A leucine on the last turn of a helix, right beside a glutamate, was the landmark of this site on CutA, a divalent-cation tolerance protein from Verrucomicrobiota. The binder was a 90-residue minibinder. No experiments stood behind the structures or binding outcomes here; all were computed predictions.

Target sequence: MIERQNGTDEEVLICLTTFPDAEKASQIGTVWVESQLAACLNFLPGAESIYRWEGKIESSSEVLAIVKTTRGRLPELEASLQELHPYELPEFLILSPEGGSAEYLKWVRGETTLDKSPS

Starting binder: NDEDRIGLTLKEKLYRIMARLFFRLAAEGGFEAESPAEAADFVSRRLGLSQEDQDFIRAFFENMEGDLLTDDEAALQAGRIIRILREAMQ

Predicted structure:
């Protein structure tokens, strides 16, 4: 079943960032998954980046990270990125899926939401 | 090259973040801790954490201060501690 999304705090989001290598990606991704800032990350090594930095055209090999999280977690995720990321200006782009499979969206929400026990 | 620009290791960053968090939580509970481990004990008891979780959090700070954790171990443990706190503070 496809669920369509409409911008609430439960909205599942995709965030794009890059890491200089797989070790940094794994270490920071581990913090985010264990702290429930993200449900999961997908890493694509071998990304070739070309950009202008301090007046020069540069290139580098990086790891692209596709981060699955929820809108309610974004402020804390961005703060964690700024504190932990090795780059001075880390990439952080937010994509809002129009929708997805209902069970997948439910899983992402569950992994980024506290387990609230009624008591 | 990005490695030439790295000042603090990941575990150094995590230690600072986690210590600051626990000092703040202890202070919010009215306790001025003298060390991160002391803050952790106070916060853990105030939140009613299991003895296993209290021991885990205290050990994290002691092992970080003793330079006994790798960056990988620090990342796993810090992330888990944050999750423990979030669950207890809901």
């Amino acid at each position: 079943m496809i669920e369509r999304q409409n911008g609430t705090d439960e909205e599942v989001l995709i965030c794009l960032t890059t890491f200089p290598d797989a070790e940094k990606a794994s270490q920071i991704g581990t913090v985010w998954v264990e702290s429930q800032l993200a449900a999961c990350l997908n890493f694509l090594p071998g990304a070739e980046s070309i950009y202008r930095w301090e007046g020069k055209i540069e290139s580098s090999s990086e790891v692209l990270a596709i981060v699955k999280t929820t809108r309610g977690r974004l402020p804390e995720l961005e703060a964690s990125l700024q504190e932990l990321h090795p780059y001075e200006l880390p990439e952080f782009l937010i994509l809002s899926p129009e929708g997805g499979s209902a069970e997948y969206l439910k899983w992402v929400r569950g992994e980024t939401t506290l387990d609230k026990s009624p008591s | 090259n990005d490695e030439d620009r790295i000042g603090l290791t990941l575990k150094e960053k995590l230690y600072r973040i986690m210590a600051r968090l626990f000092f703040r939580l202890a202070a919010e509970g009215g306790f001025e801790a003298e060390s991160p481990a002391e803050a952790a004990d106070f916060v853990s008891r105030r939140l009613g954490l299991s003895q296993e979780d209290q021991d885990f959090i205290r050990a994290f700070f002691e092992n970080m201060e003793g330079d006994l954790l790798t960056d990988d171990e620090a990342a796993l443990q810090a992330g888990r501690i944050i999750r423990i706190l979030r669950e207890a503070m809901q």

That leucine was target Leu84. From binder helix 1, Leu10, Lys13 and Leu14 gathered around it, while Ile17 and Arg20 met target Glu83. Binder helix 4 ran along the target from Gln27 to Gln36. Every substitution was made in the binder, and each variant was compared with its parent, the best design up to then.

If glycine 79 was changed to asparagine and arginine 80 to leucine, predicted binding got worse. Gly79 had grazed target Val31, Glu34 and Ser35, and Arg80 had brushed Glu34. The variant could not be placed reliably. Crowding at 79 or lost charge at 80 could have been responsible, but the pair did not separate them.

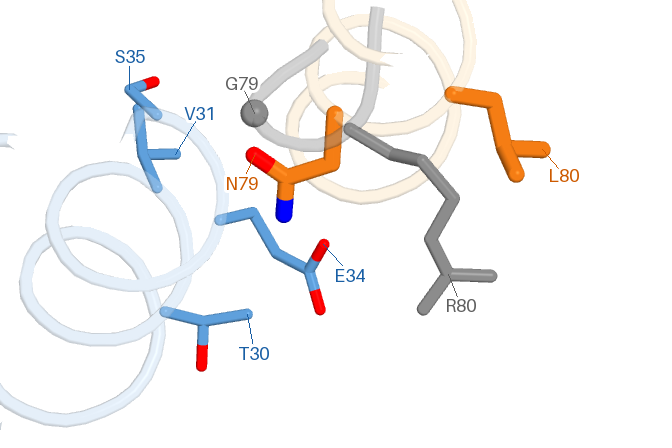
Glycine 79 to asparagine and arginine 80 to leucine, with old side chains gray, new ones orange, and target Thr30, Val31, Glu34 and Ser35 blue. Only one of the repeated predictions is pictured each time, with dashes for its possible hydrogen bonds; the text counts only contacts that most of the models share.

Once isoleucine 17 went to tyrosine, the design became a tighter predicted binder and the new parent. Isoleucine had touched only target Glu83, whereas the ring also covered Ser80 and Leu84, so extra reach probably helped. Binder Arg16 gained a salt bridge to target Glu83, although binder Leu10 lost its contact with target Leu84 and binder Lys13 its hydrogen bond there.

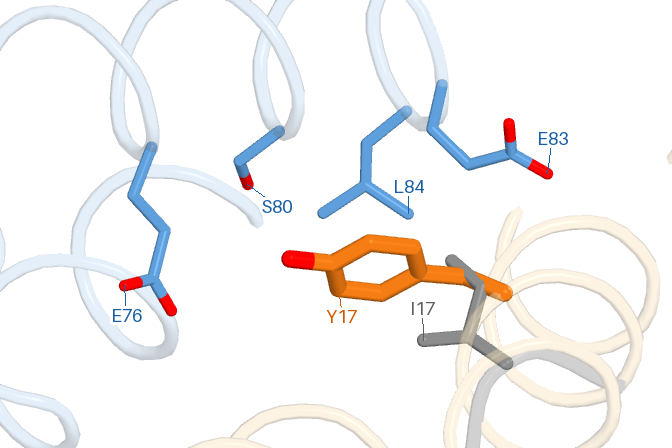
Isoleucine 17 to tyrosine, with target Glu76, Ser80, Glu83 and Leu84.

Leucine 10 to asparagine was predicted to be highly detrimental relative to the parent. Leucine had rested against target Gln27 and Ile28, and no dependable pose emerged for the variant. An amide is costly to strip of water, which likely made it a poor partner for that isoleucine.

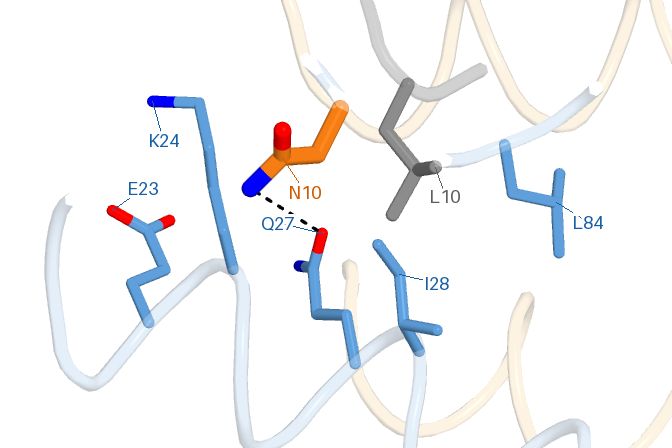
Leucine 10 to asparagine, with target Lys24, Gln27, Ile28 and Leu84.

Owing to the substitution of glycine 79 to tryptophan, the modelled complex weakened greatly. Glycine had skimmed target Val31, Glu34 and Ser35; with tryptophan, the binder's placement was uncertain. Helix 4 presumably passed too close to the target to admit an indole ring.

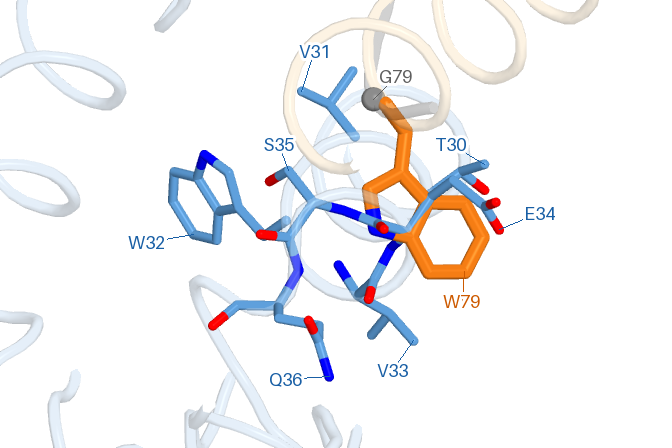
Glycine 79 to tryptophan, laid onto the parent's pose, with target Thr30 through Gln36.

If tyrosine 17 was changed to methionine and isoleucine 82 to leucine, predicted binding improved, and both were carried forward. Met17 kept target Glu83 and Leu84 but gave up Ser80, while Leu82 lay against target Ser35 as isoleucine had. Binder Leu10 regained target Leu84, and binder Arg86 hydrogen-bonded to the backbone of target Thr112. Either new side chain may have fitted more comfortably, so neither earned the credit alone.

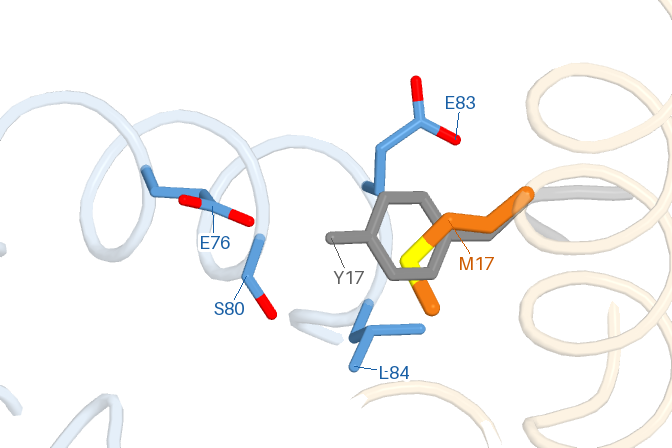
Tyrosine 17 to methionine, with target Glu76, Ser80, Glu83 and Leu84.

Once methionine 17 went to valine, the binder was predicted to be neither appreciably tighter nor weaker, and Met17 stayed. Valine still met target Glu83 but fell short of Leu84, suggesting that this contact was dispensable in this parent.

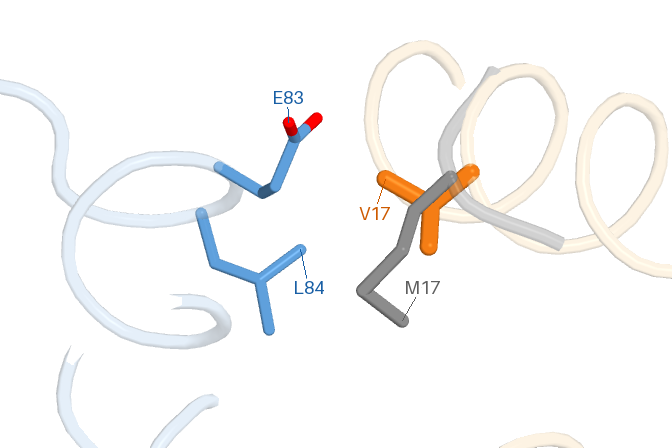
Methionine 17 to valine, with target Glu83 and Leu84.

Arginine 5 to glutamine was computed to be roughly neutral for binding and was not kept. This loop arginine had only brushed target Gln82, and glutamine found no lasting partner, so there was apparently little to lose.

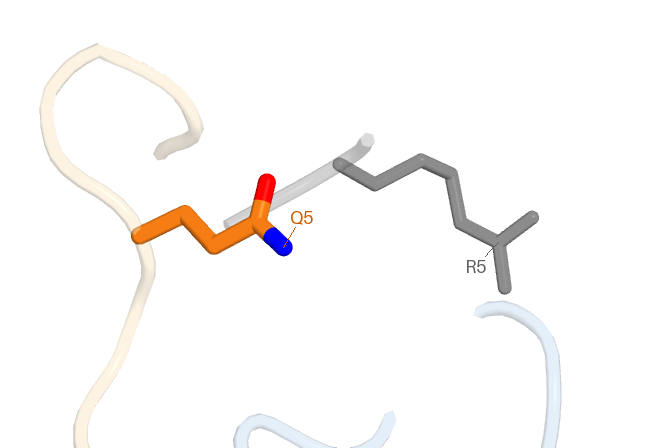
Arginine 5 to glutamine, with the parent laid onto the new pose and no target residue near enough to draw.

With isoleucine 6 changed to lysine and leucine 82 to tyrosine, the predicted complex weakened sharply. Position 6 still touched target Glu88, position 82 still touched target Ser35, and binder Lys13 even regained its hydrogen bond to the backbone of target Leu84. The contacts did not explain the loss, and neither substitution was tried alone.

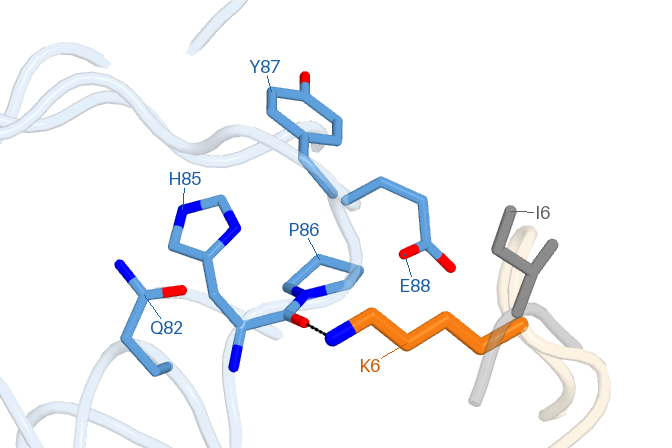
Isoleucine 6 to lysine, with target Gln82 and His85 through Glu88.

If glycine 79 was changed to alanine, the binder was expected to bind far worse. Where glycine had made only glancing contact, the methyl group pressed on target Glu34, and the pose shifted. Binder Leu76 left target Thr30 and Glu34, and binder Arg83 left target Gln36. New salt bridges to target Lys24 and Glu34 did not compensate. Even a methyl seemed enough to unseat helix 4.

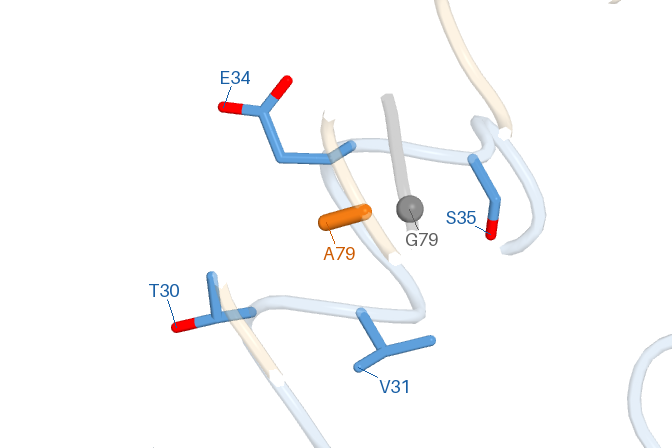
Glycine 79 to alanine, with target Thr30, Val31, Glu34 and Ser35.

Once arginine 83 went to phenylalanine, the design became a much weaker predicted binder. The ring kept arginine's contact with target Gln36 and added Leu114, so lost packing was no explanation. A wholly nonpolar side chain may have suited this polar spot opposite helix 4 poorly.

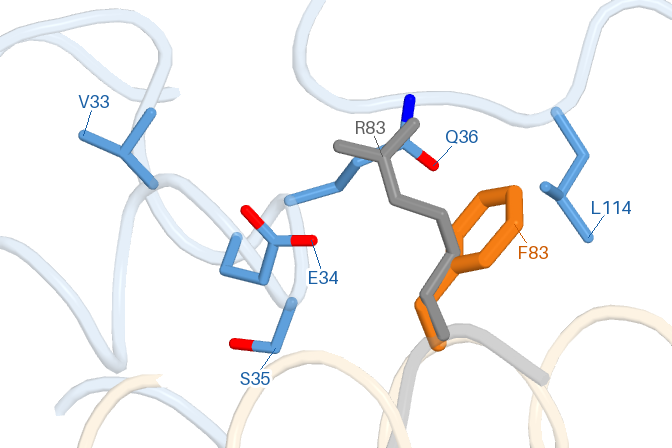
Arginine 83 to phenylalanine, with target Val33 through Gln36 and Leu114.

Leucine 21 to arginine was predicted to benefit binding, and this variant became the parent. Neither side chain at this helix 1 position held a steady target contact in the comparison, leaving the cause open. Longer-range attraction to the acidic target helix bearing Glu76 and Glu83 was one possibility.

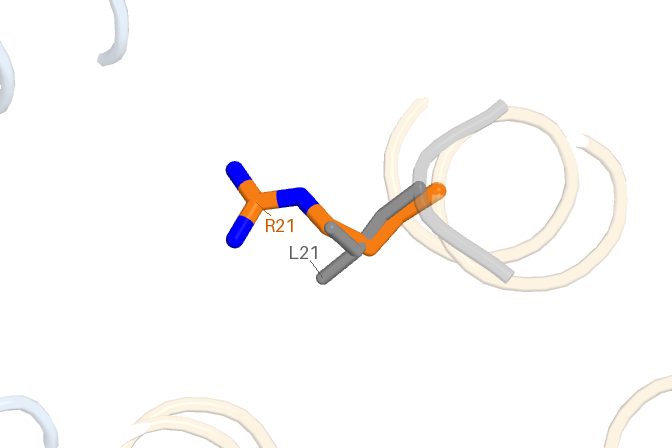
Leucine 21 to arginine, with no target residue near enough to draw.

After leucine 10 was changed to methionine, the modelled complex held about as well as before, and the parent was retained. Methionine kept target Gln27 and Ile28 and traded Leu84 for Lys24. A flexible hydrophobic chain of similar size apparently did the same job.

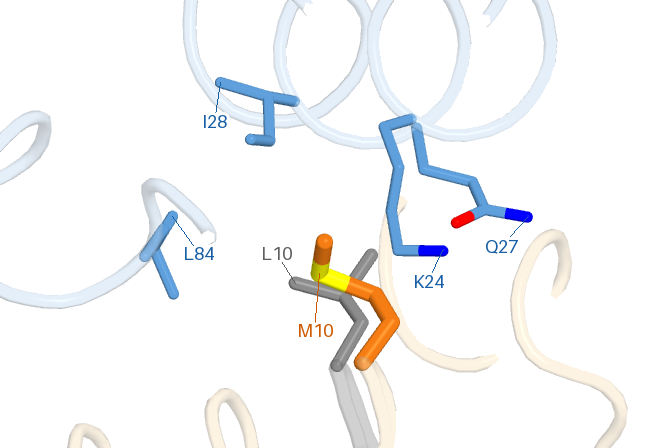
Leucine 10 to methionine, with target Lys24, Gln27, Ile28 and Leu84.

If aspartate 72 was changed to histidine, computed binding was worse. The aspartate, in helix 4, had hydrogen-bonded to target Gln27, while histidine merely grazed target Thr30. A compact carboxylate is a good acceptor for a glutamine amide, and losing that bond with little in return probably accounted for the decline.

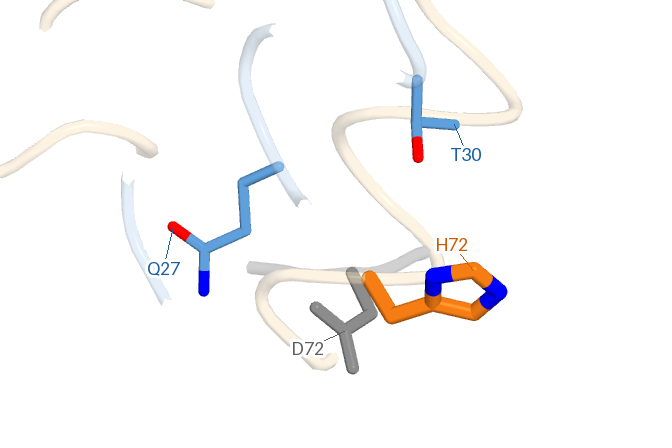
Aspartate 72 to histidine, with target Gln27 and Thr30.

Once leucine 10 went to proline, the design became a far weaker binder in the prediction. Leucine had sat against target Gln27, Ile28 and Leu84, but the variant had no trustworthy pose. Proline has little reach and no backbone amide hydrogen, so it likely both removed packing and disturbed helix 1.

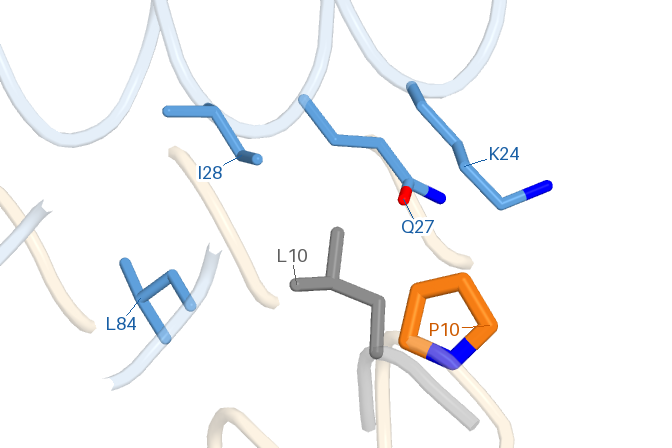
Leucine 10 to proline, with target Lys24, Gln27, Ile28 and Leu84.

Aspartate 2 to tyrosine together with glycine 79 to asparagine was predicted to be strongly detrimental. Tyr2 reached target Glu88 from a previously unengaged loop position, and Asn79 touched target Thr30 and Val31 and hydrogen-bonded to the backbone of Gln27 and Val31. However, the binder shifted, pulling its Leu10 and Leu14 off target Leu84 and its Leu76 off target Thr30. The other results at 79 made asparagine the likelier cause, though it was not isolated here.

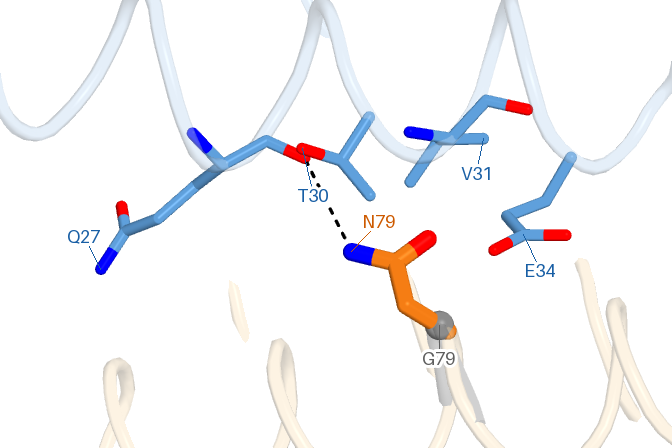
Glycine 79 to asparagine, with the parent laid onto the new pose, beside target Gln27, Thr30, Val31 and Glu34.

Owing to the substitution of leucine 10 to phenylalanine, the modelled complex strengthened, and Phe10 was carried forward. The ring lay on target Gln27 and Ile28 without leucine's contact to Leu84; its broad face may have covered that patch better. The hydrogen bond to target Gln27 passed from binder Asp72 to Asp71, which also came near the like-charged target Glu23.

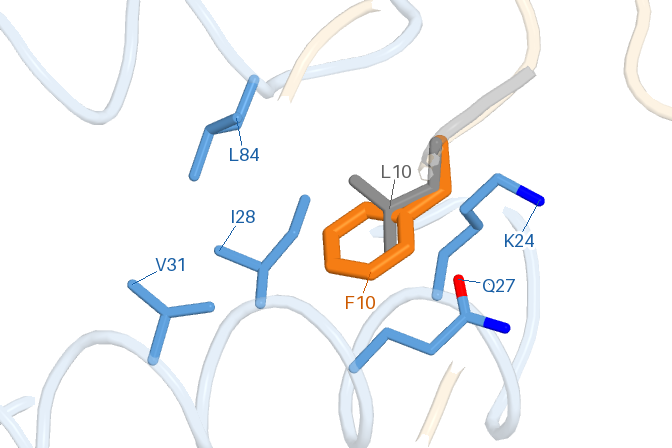
Leucine 10 to phenylalanine, with target Lys24, Gln27, Ile28, Val31 and Leu84.

If arginine 83 was changed to aspartate, the binder was predicted to bind worse. Aspartate kept target Gln36, added Ser35 and formed a salt bridge with target Lys116, so the contacts alone did not account for it. Bringing a negative charge near target Glu34 may have outweighed those gains.

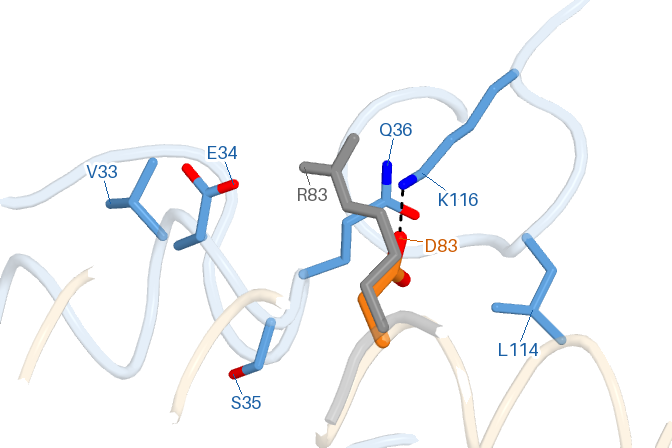
Arginine 83 to aspartate, with target Val33 through Gln36, Leu114 and Lys116.

Once arginine 83 went to histidine, predicted binding became neither noticeably tighter nor weaker, and Arg83 stayed. Histidine preserved the packing against target Gln36 and hydrogen-bonded to it, suggesting that a polar side chain able to donate hydrogen bonds could stand in for arginine.

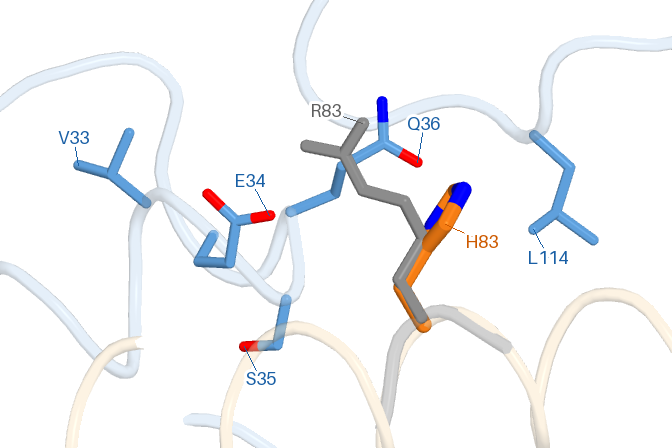
Arginine 83 to histidine, with target Val33 through Gln36 and Leu114.

The best design overall combined leucine 10 to phenylalanine, isoleucine 17 to methionine, leucine 21 to arginine and isoleucine 82 to leucine. It was predicted to bind far better than the start, with a confidently modelled interface.

Final binder: NDEDRIGLTFKEKLYRMMARRFFRLAAEGGFEAESPAEAADFVSRRLGLSQEDQDFIRAFFENMEGDLLTDDEAALQAGRILRILREAMQ

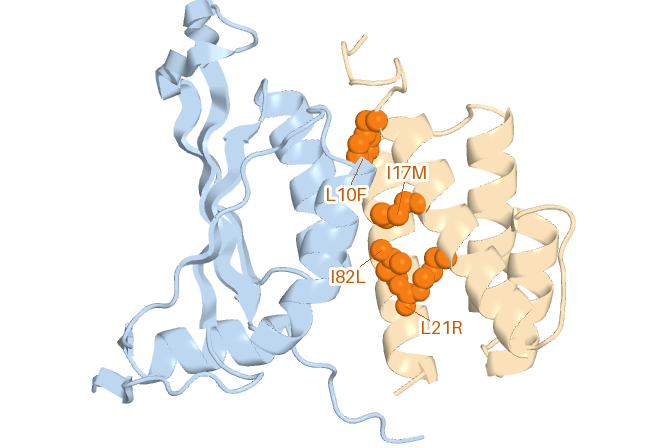
The whole final complex, with the target pale blue, the binder pale orange and side chains that differ from the start as orange spheres.

On binder helix 1, the predictions favored a sizeable hydrophobic residue at 10 against target Gln27 and Ile28: phenylalanine did best, with leucine and methionine behind it. Binder Lys13, Leu14 and Met17 covered target Leu84, though valine served about as well at 17. Positive charge suited the acidic stretch nearby, where the final model had binder Arg20 paired with target Glu83 and binder Arg21 with target Glu76, a salt bridge not seen when Arg21 was introduced.

On binder helix 4, the predictions favored glycine at 79, apparently to allow a close approach to target Val31, Glu34 and Ser35. Around it they favored an aspartate at 71 or 72 hydrogen-bonding to target Gln27, an aliphatic residue at 82 against target Ser35, and arginine or histidine at 83 beside target Gln36. The things to avoid were asparagine or proline at 10, histidine at 72, phenylalanine or aspartate at 83, lysine at 6 combined with tyrosine at 82, and anything larger than glycine at 79, even when it made new contacts.